# Reading a minibinder's interface with a peptidylprolyl isomerase

The target, a peptidylprolyl isomerase from Bacteroidota, or possibly one domain of it: MKVEKNKLVSIAYKISEDEPNGEILVEITEDEPEEILYDDDMENLVFYSRLKGLSAGESFSFVLEPEDAFGEYDEDEIVESDLNEFADMTNVNAKDLTEDMYFTYNNDEGETDYFRVKSINHLENKIKLDFNHPYAGKKIKVEGKIIDVKEPEDK

The starting minibinder, 91 residues long: FNSRTKIVIIPVESESEDEIVFRVRIFNYDDLENPIDDFLLELDKHKNVYKEVKKLVERIAKYGPGLIITKYEELAIEVQLVLSVQKGLSR

Modelled complex:
Amino acid sequence: MKVEKNKLVSIAYKISEDEPNGEILVEITEDEPEEILYDDDMENLVFYSRLKGLSAGESFSFVLEPEDAFGEYDEDEIVESDLNEFADMTNVNAKDLTEDMYFTYNNDEGETDYFRVKSINHLENKIKLDFNHPYAGKKIKVEGKIIDVKEPEDK
Amino acid sequence: FNSRTKIVIIPVESESEDEIVFRVRIFNYDDLENPIDDFLLELDKHKNVYKEVKKLVERIAKYGPGLIITKYEELAIEVQLVLSVQKGLSR
Repeated sequence: MKVEKNKLVSIAYKISEDEPNGEILVEITEDEPEEILYDDDMENLVFYSRLKGLSAGESFSFVLEPEDAFGEYDEDEIVESDLNEFADMTNVNAKDLTEDMYFTYNNDEGETDYFRVKSINHLENKIKLDFNHPYAGKKIKVEGKIIDVKEPEDK
Repeated sequence: FNSRTKIVIIPVESESEDEIVFRVRIFNYDDLENPIDDFLLELDKHKNVYKEVKKLVERIAKYGPGLIITKYEELAIEVQLVLSVQKGLSR
């Protein structure tokens, strides 16, 4: 039974930066594998598309360039906004905002953004926000194993 | 932003040097004085924390769309990793 549409797939894997002594970012061990429903959306995603056609017991290893991983670093993702307008949009009092704050937003459409406060200028009523993914510009290495592939239960 | 909840995550002192502990408080924007959830997240400094942070993300998601605010870069990064991997990384 192979990884394909409408299969439940149990996966153990590690994601790390693809550098000498690169940091381990994600680790899912074989004794507690992650189970996913492999659907049409999974086939369109670079990470999961690489698993198609594998069977239980098969290993996989691949490197993703930034554009296929967490994105390229982009200076245009640093955005300046009016401080009071940002405070209103986020429902955070302007006095409570600091340069050491980090934001993650998950909306009704399932879209997510990450941004951090890069700088605040209270005198000019300005804030700079950095919307780059924390690992933007980095290659990653994915190593893992298909633990199980099975039919979903009837419903 | 169409946020319905505000999630505030701050580090708190831990009894163990091997742990990082965060207090997580979740509010509806209708009432920012009374959290609708308030709990501790305990992470082992010596282990990859992806699974623990995934449980956090899933717990928060039960309250609908929300804005997570933290003063701890490593936790914010882990949250973003969970969200990115759940969506299959870049499109």

At one side of the site, binder strand 4 (G66 to T70) pairs with the target strand running from Y102 to N106. Binder helix 2 lies across target Y102, Y114, F70 and the H133 to Y135 loop. At the other side, binder N48 and helix 1 meet the target between I24 and E34.

All structures and outcomes here are computed predictions, untested by experiment. Each step makes one or more swaps in the template, the best design so far, and is judged against it.

## The binder's tail and the flanks of the site

What does S90D do in the binder's tail?

Prediction: S90D ranks far worse and is dropped. S90 only grazes target D68 and A69, and the variant cannot be placed reliably. A new negative charge beside target D68 may be repelled.

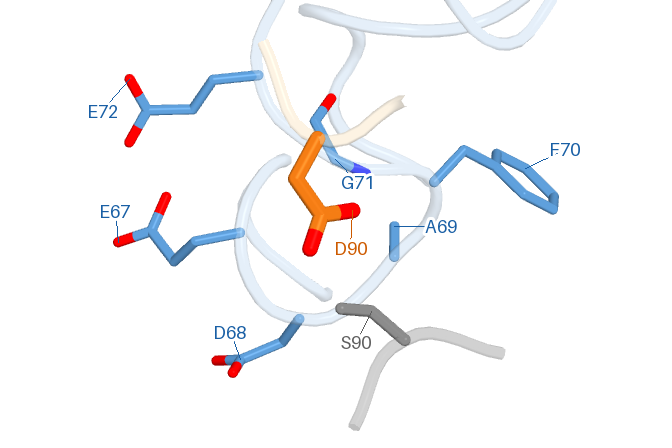
S90D laid onto the template's pose near target D68, A69 and F70, with the old side chain gray, the new one orange and target residues blue. These views use one predicted model apiece and draw its polar contacts as dashes; the text goes by what most predictions agree on, which may be fewer bonds.

How does the template respond to P65M+L81A?

Prediction: The pair ranks far worse, with no dependable pose. In the template, loop residue P65 rests on target N107 and D108, while L81 in helix 2 nestles against target L25, F70 and Y135. Alanine would leave that hydrophobic patch poorly filled, though either swap could be responsible.

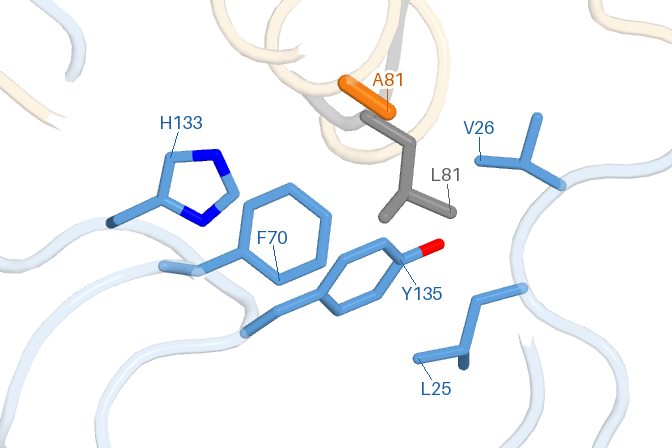
L81A beside target L25, F70 and Y135.

What about Y29E+K51M?

Prediction: This ranks far worse, and its placement is uncertain. Binder Y29, in a loop, brushes target T90 and N91. K51 in helix 1 lies against target I28 and holds target E32 through a salt bridge and a hydrogen bond to its backbone. Methionine cannot supply those polar links, a plausible cost that cannot be separated from the effect of Y29E.

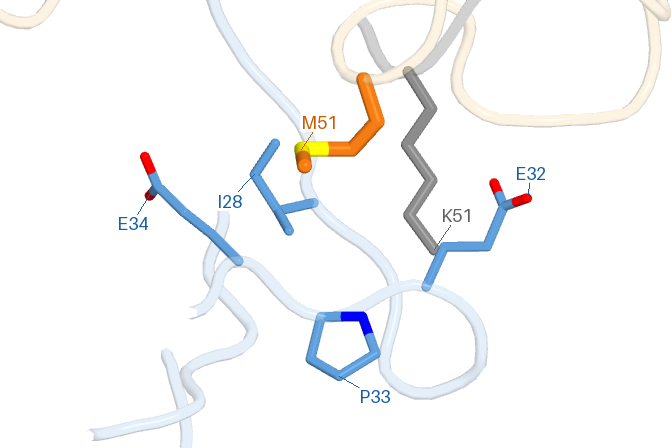
K51M beside target I28, E32 and E34.

## Along helix 2

Does L83I, a change of shape alone, matter?

Prediction: L83I ranks far worse. Leucine sits against target T112, whereas the isoleucine variant finds no convincing pose. Isoleucine branches right beside the backbone, which may suit both the helix and this contact less well.

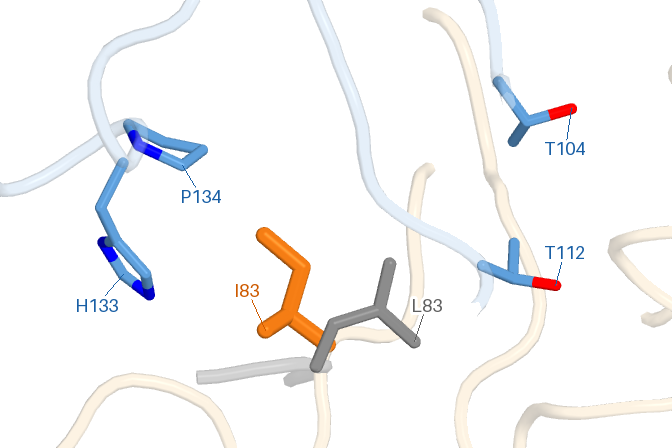
L83I near target T104, T112 and H133.

Where does A76W+G88P leave the design?

Prediction: It ranks far worse, without a trustworthy pose. Binder A76 lies against target Y102, and tail residue G88 skims target L45 to Y48. Tryptophan may crowd the tyrosine, or proline may restrict a backbone that needs glycine's freedom.

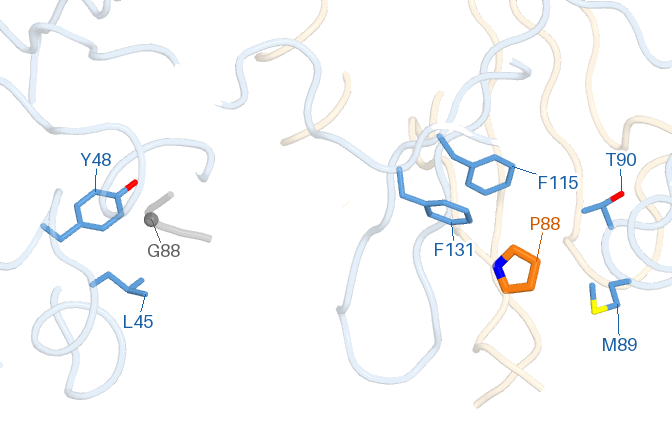
G88P laid onto the template's pose, near target L45 and Y48.

What follows from E78M?

Prediction: E78M ranks better and becomes the template. Old and new side chains alike make only glancing contact with target L25, so the contacts do not explain the gain. Removing a charge near a hydrophobic residue is one possibility.

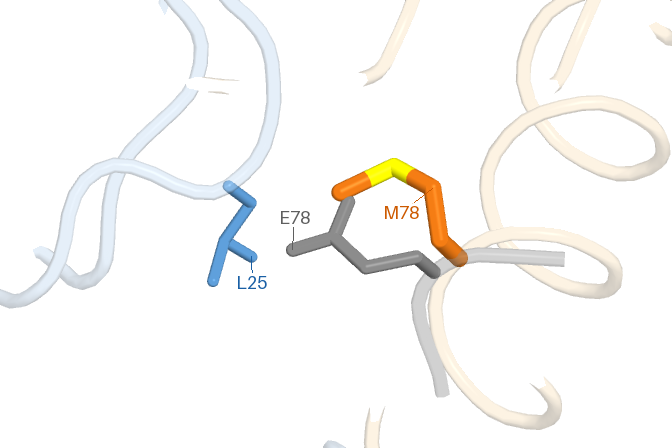
E78M beside target L25.

How does A76M fare on this template?

Prediction: It ranks far worse, so alanine stays. Methionine still meets target Y102, and contacts appear between binder K51 and target E32 and between binder V85 and target Y13. However, binder V79 loses target T104. Extra bulk may shift the helix off the target strand, a reading that also fits the earlier pair containing A76W.

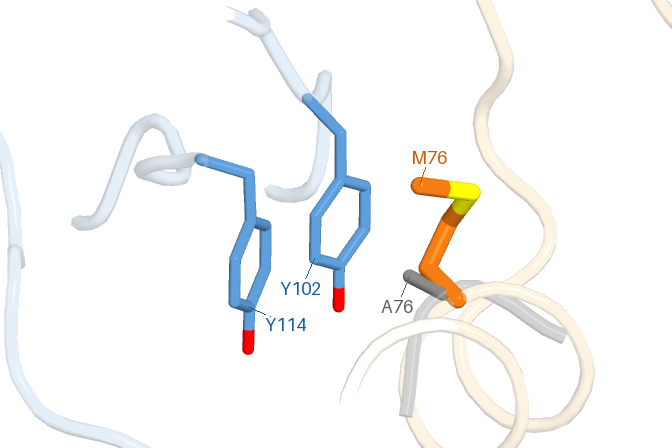
A76M beside target Y102 and Y114.

## The binder's loops

What is the effect of N48S+R91K?

Prediction: Together they rank far worse, leaving the pose unresolved. Binder N48 hydrogen bonds to the backbone of target L25 and E27 and leans on V26 and E27, while binder R91 has no steady partner in this template. Serine may be too short to do asparagine's job, but this step does not isolate it.

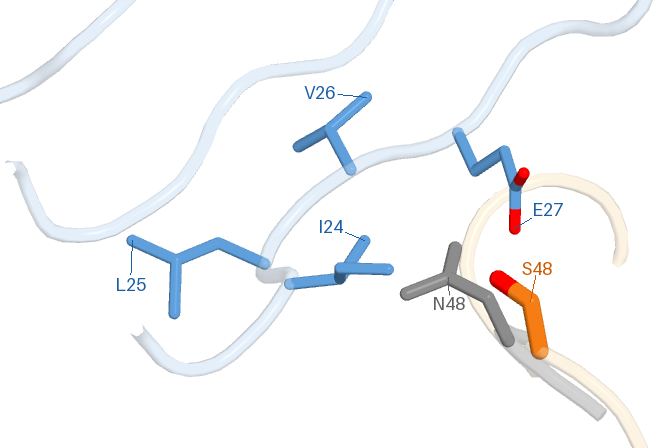
N48S laid onto the template's pose, beside target I24 to E27.

What happens when Y29F removes a hydroxyl?

Prediction: The design ranks far worse and has no reliable placement. In the current template, Y29 hydrogen bonds to the backbone of target T90 and rests against N91. Phenylalanine keeps the ring, so the missing hydrogen bond is a likely cause.

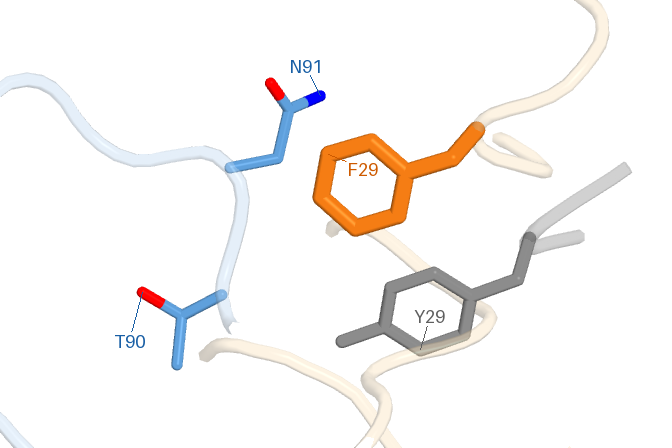
Y29F beside target T90 and N91.

## Helix 2 and the target's aromatic residues

How does E73I compare?

Prediction: E73I ranks far worse. Glutamate lies along target Y102, and the variant's position is too uncertain to read contacts from. A flexible, unbranched chain may fit this part of the helix better than a stiff, branched one.

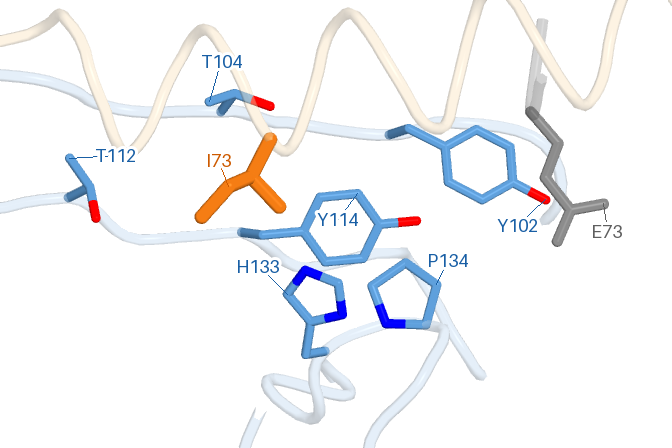
E73I laid onto the template's pose, near target Y102, T104 and Y114.

And S84P, farther along the helix?

Prediction: S84P also ranks far worse. Serine touches target F70, but proline keeps no lasting contact. Binder S90 gains hydrogen bonds to target V46 and A69, while binder N48 loses target L25 and V26, and binder K51 loses target I28. Proline lacks the backbone hydrogen a helix uses, so a local distortion may be spreading across the interface.

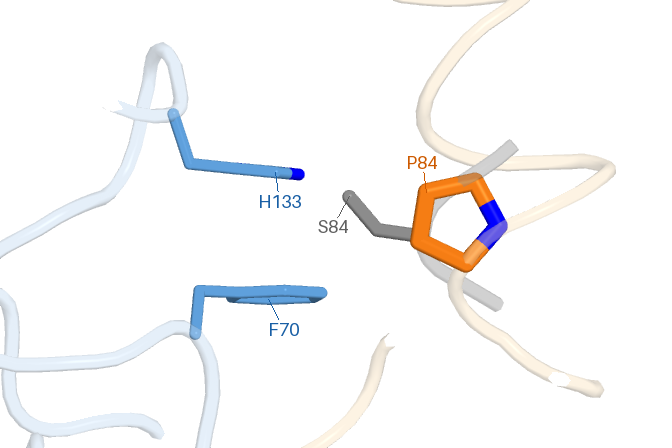
S84P beside target F70 and H133.

What does I77H change?

Prediction: I77H ranks better and is carried forward. Isoleucine contacts target P134 and Y135. Histidine keeps P134 and trades Y135 for Y114, which it both rests on and hydrogen bonds to. Binder Q80, L83 and K87 also pick up target P134, N106 and G110, respectively. A polar ring plausibly suits a tyrosine, which offers both a flat face and a hydroxyl.

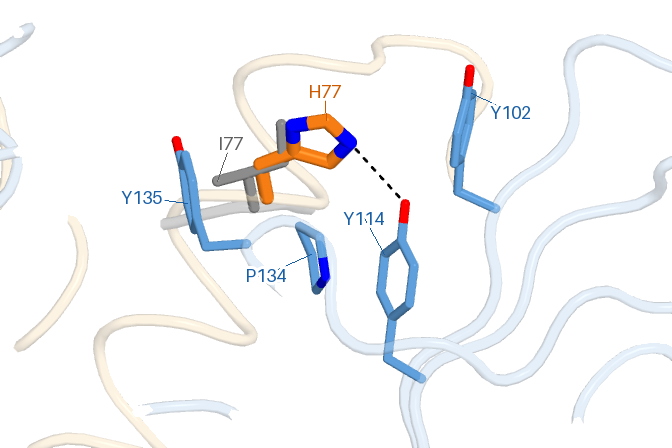
I77H among target Y102, Y114, P134 and Y135.

## The paired strands and the edges of the site

What comes of F1H+G66Y?

Prediction: The pair ranks better, and both swaps join the template. At the binder's N-terminus, F1 touches target M89, Y105 and F115, whereas H1 keeps only M89. In strand 4, Y66 preserves glycine's backbone hydrogen bond with target N106 and adds packing against it. Binder Y29, L83 and K87 lose their packing against target N91, N106 and G110. The tyrosine may reinforce the strand pairing, but neither swap can be credited alone.

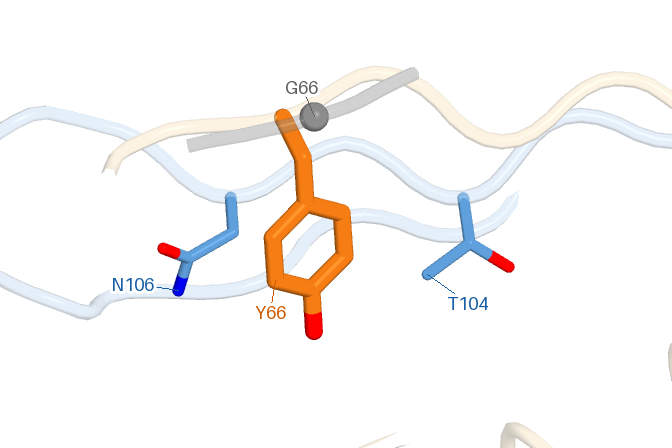
G66Y beside target T104 and N106.

How does N48S do by itself?

Prediction: It ranks worse, so asparagine remains. Serine retains the hydrogen bond and packing with target E27 but loses L25 and V26, and binder H1 parts from target M89. Asparagine's longer reach seems to let it bridge this stretch of target backbone.

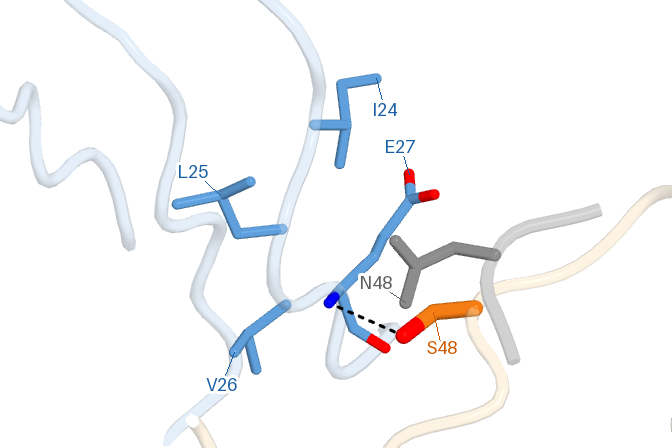
N48S beside target L25, V26 and E27.

What does N2S do near the N-terminus?

Prediction: N2S ranks about the same and is not adopted. Asparagine lightly brushes target Y105 and D108, and serine brushes only D108. There appears to be little here to lose.

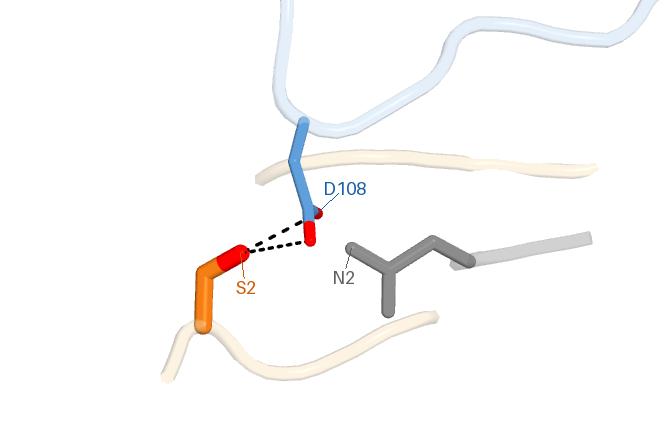
N2S near target D108, with the old binder laid onto the new pose.

How does strand 4 respond to L67R?

Prediction: With L67R the design ranks far worse. Leucine fits against target T90, F103 and Y105, of which arginine keeps only Y105. Binder H1 also loses target M89, and binder K6 and L32 both lose target N91. A long, charged side chain probably sits badly on this largely aromatic patch.

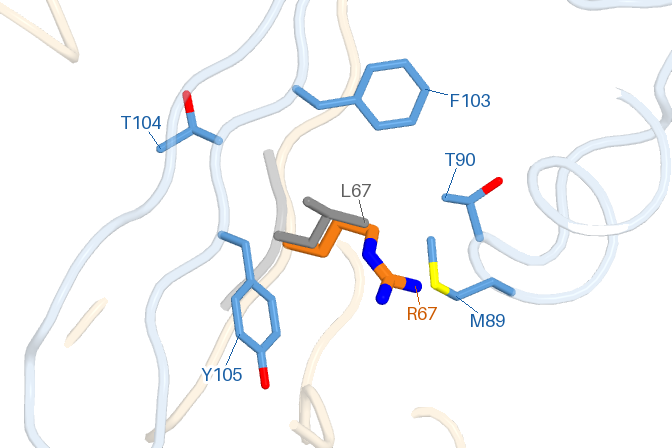
L67R among target T90, F103 and Y105.

What does E73M do in helix 2?

Prediction: The ranking is essentially unchanged, and the template keeps E73. Here glutamate both lies against target Y102 and hydrogen bonds to it, while methionine keeps just the packing. Charge therefore looks dispensable, suggesting that shape is the trouble with E73I, although that step uses an earlier template.

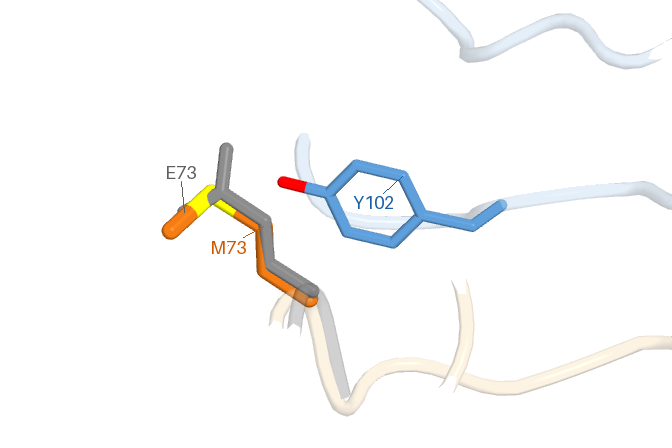
E73M beside target Y102.

## The whole interface

The best design carries F1H+G66Y+I77H+E78M. It ranks far better than the start, and its interface is predicted with confidence.

Its sequence: HNSRTKIVIIPVESESEDEIVFRVRIFNYDDLENPIDDFLLELDKHKNVYKEVKKLVERIAKYGPYLIITKYEELAHMVQLVLSVQKGLSR

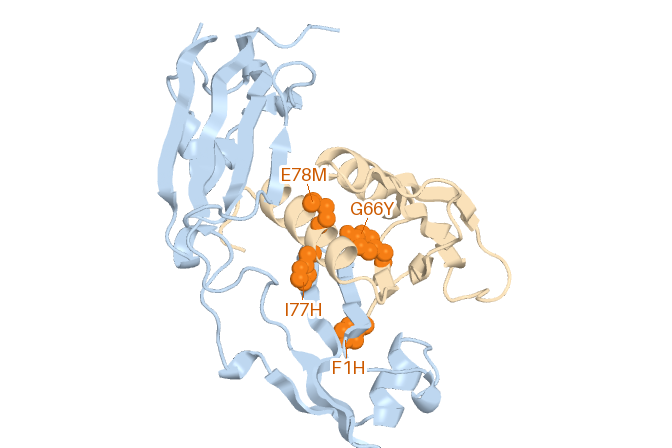
The final complex, with the target pale blue, the binder pale orange and the side chains that differ from the start as orange spheres.

The predictions favor a binder strand that pairs with target N106, T104 and Y102 through the backbone of positions 66, 68 and 70. Hydrophobic L67 and I69 cover target F103, and arginine at 67 is best avoided. Tyrosine at 66 is favored together with histidine at 1.

Along helix 2, they favor an unbranched glutamate or methionine at 73, a small alanine at 76, histidine at 77 against target Y114 and P134, and methionine over glutamate at 78. The histidine's hydrogen bond is absent from the final model, so its packing may matter more. Binder L81 covers target L25, F70 and Y135, though it is never changed alone. Avoid bulk at 76, isoleucine at 73 or 83, and proline at 84.

At the edges, the predictions favor keeping binder N48 against the target backbone and tyrosine at 29, while binder K51 and K54 form modelled salt bridges with target E32 and E34. The binder's tail hydrogen bonds through its backbone to target V46, F47, D68 and A69, and there the predictions favor neutral serine over acidic aspartate at binder position 90.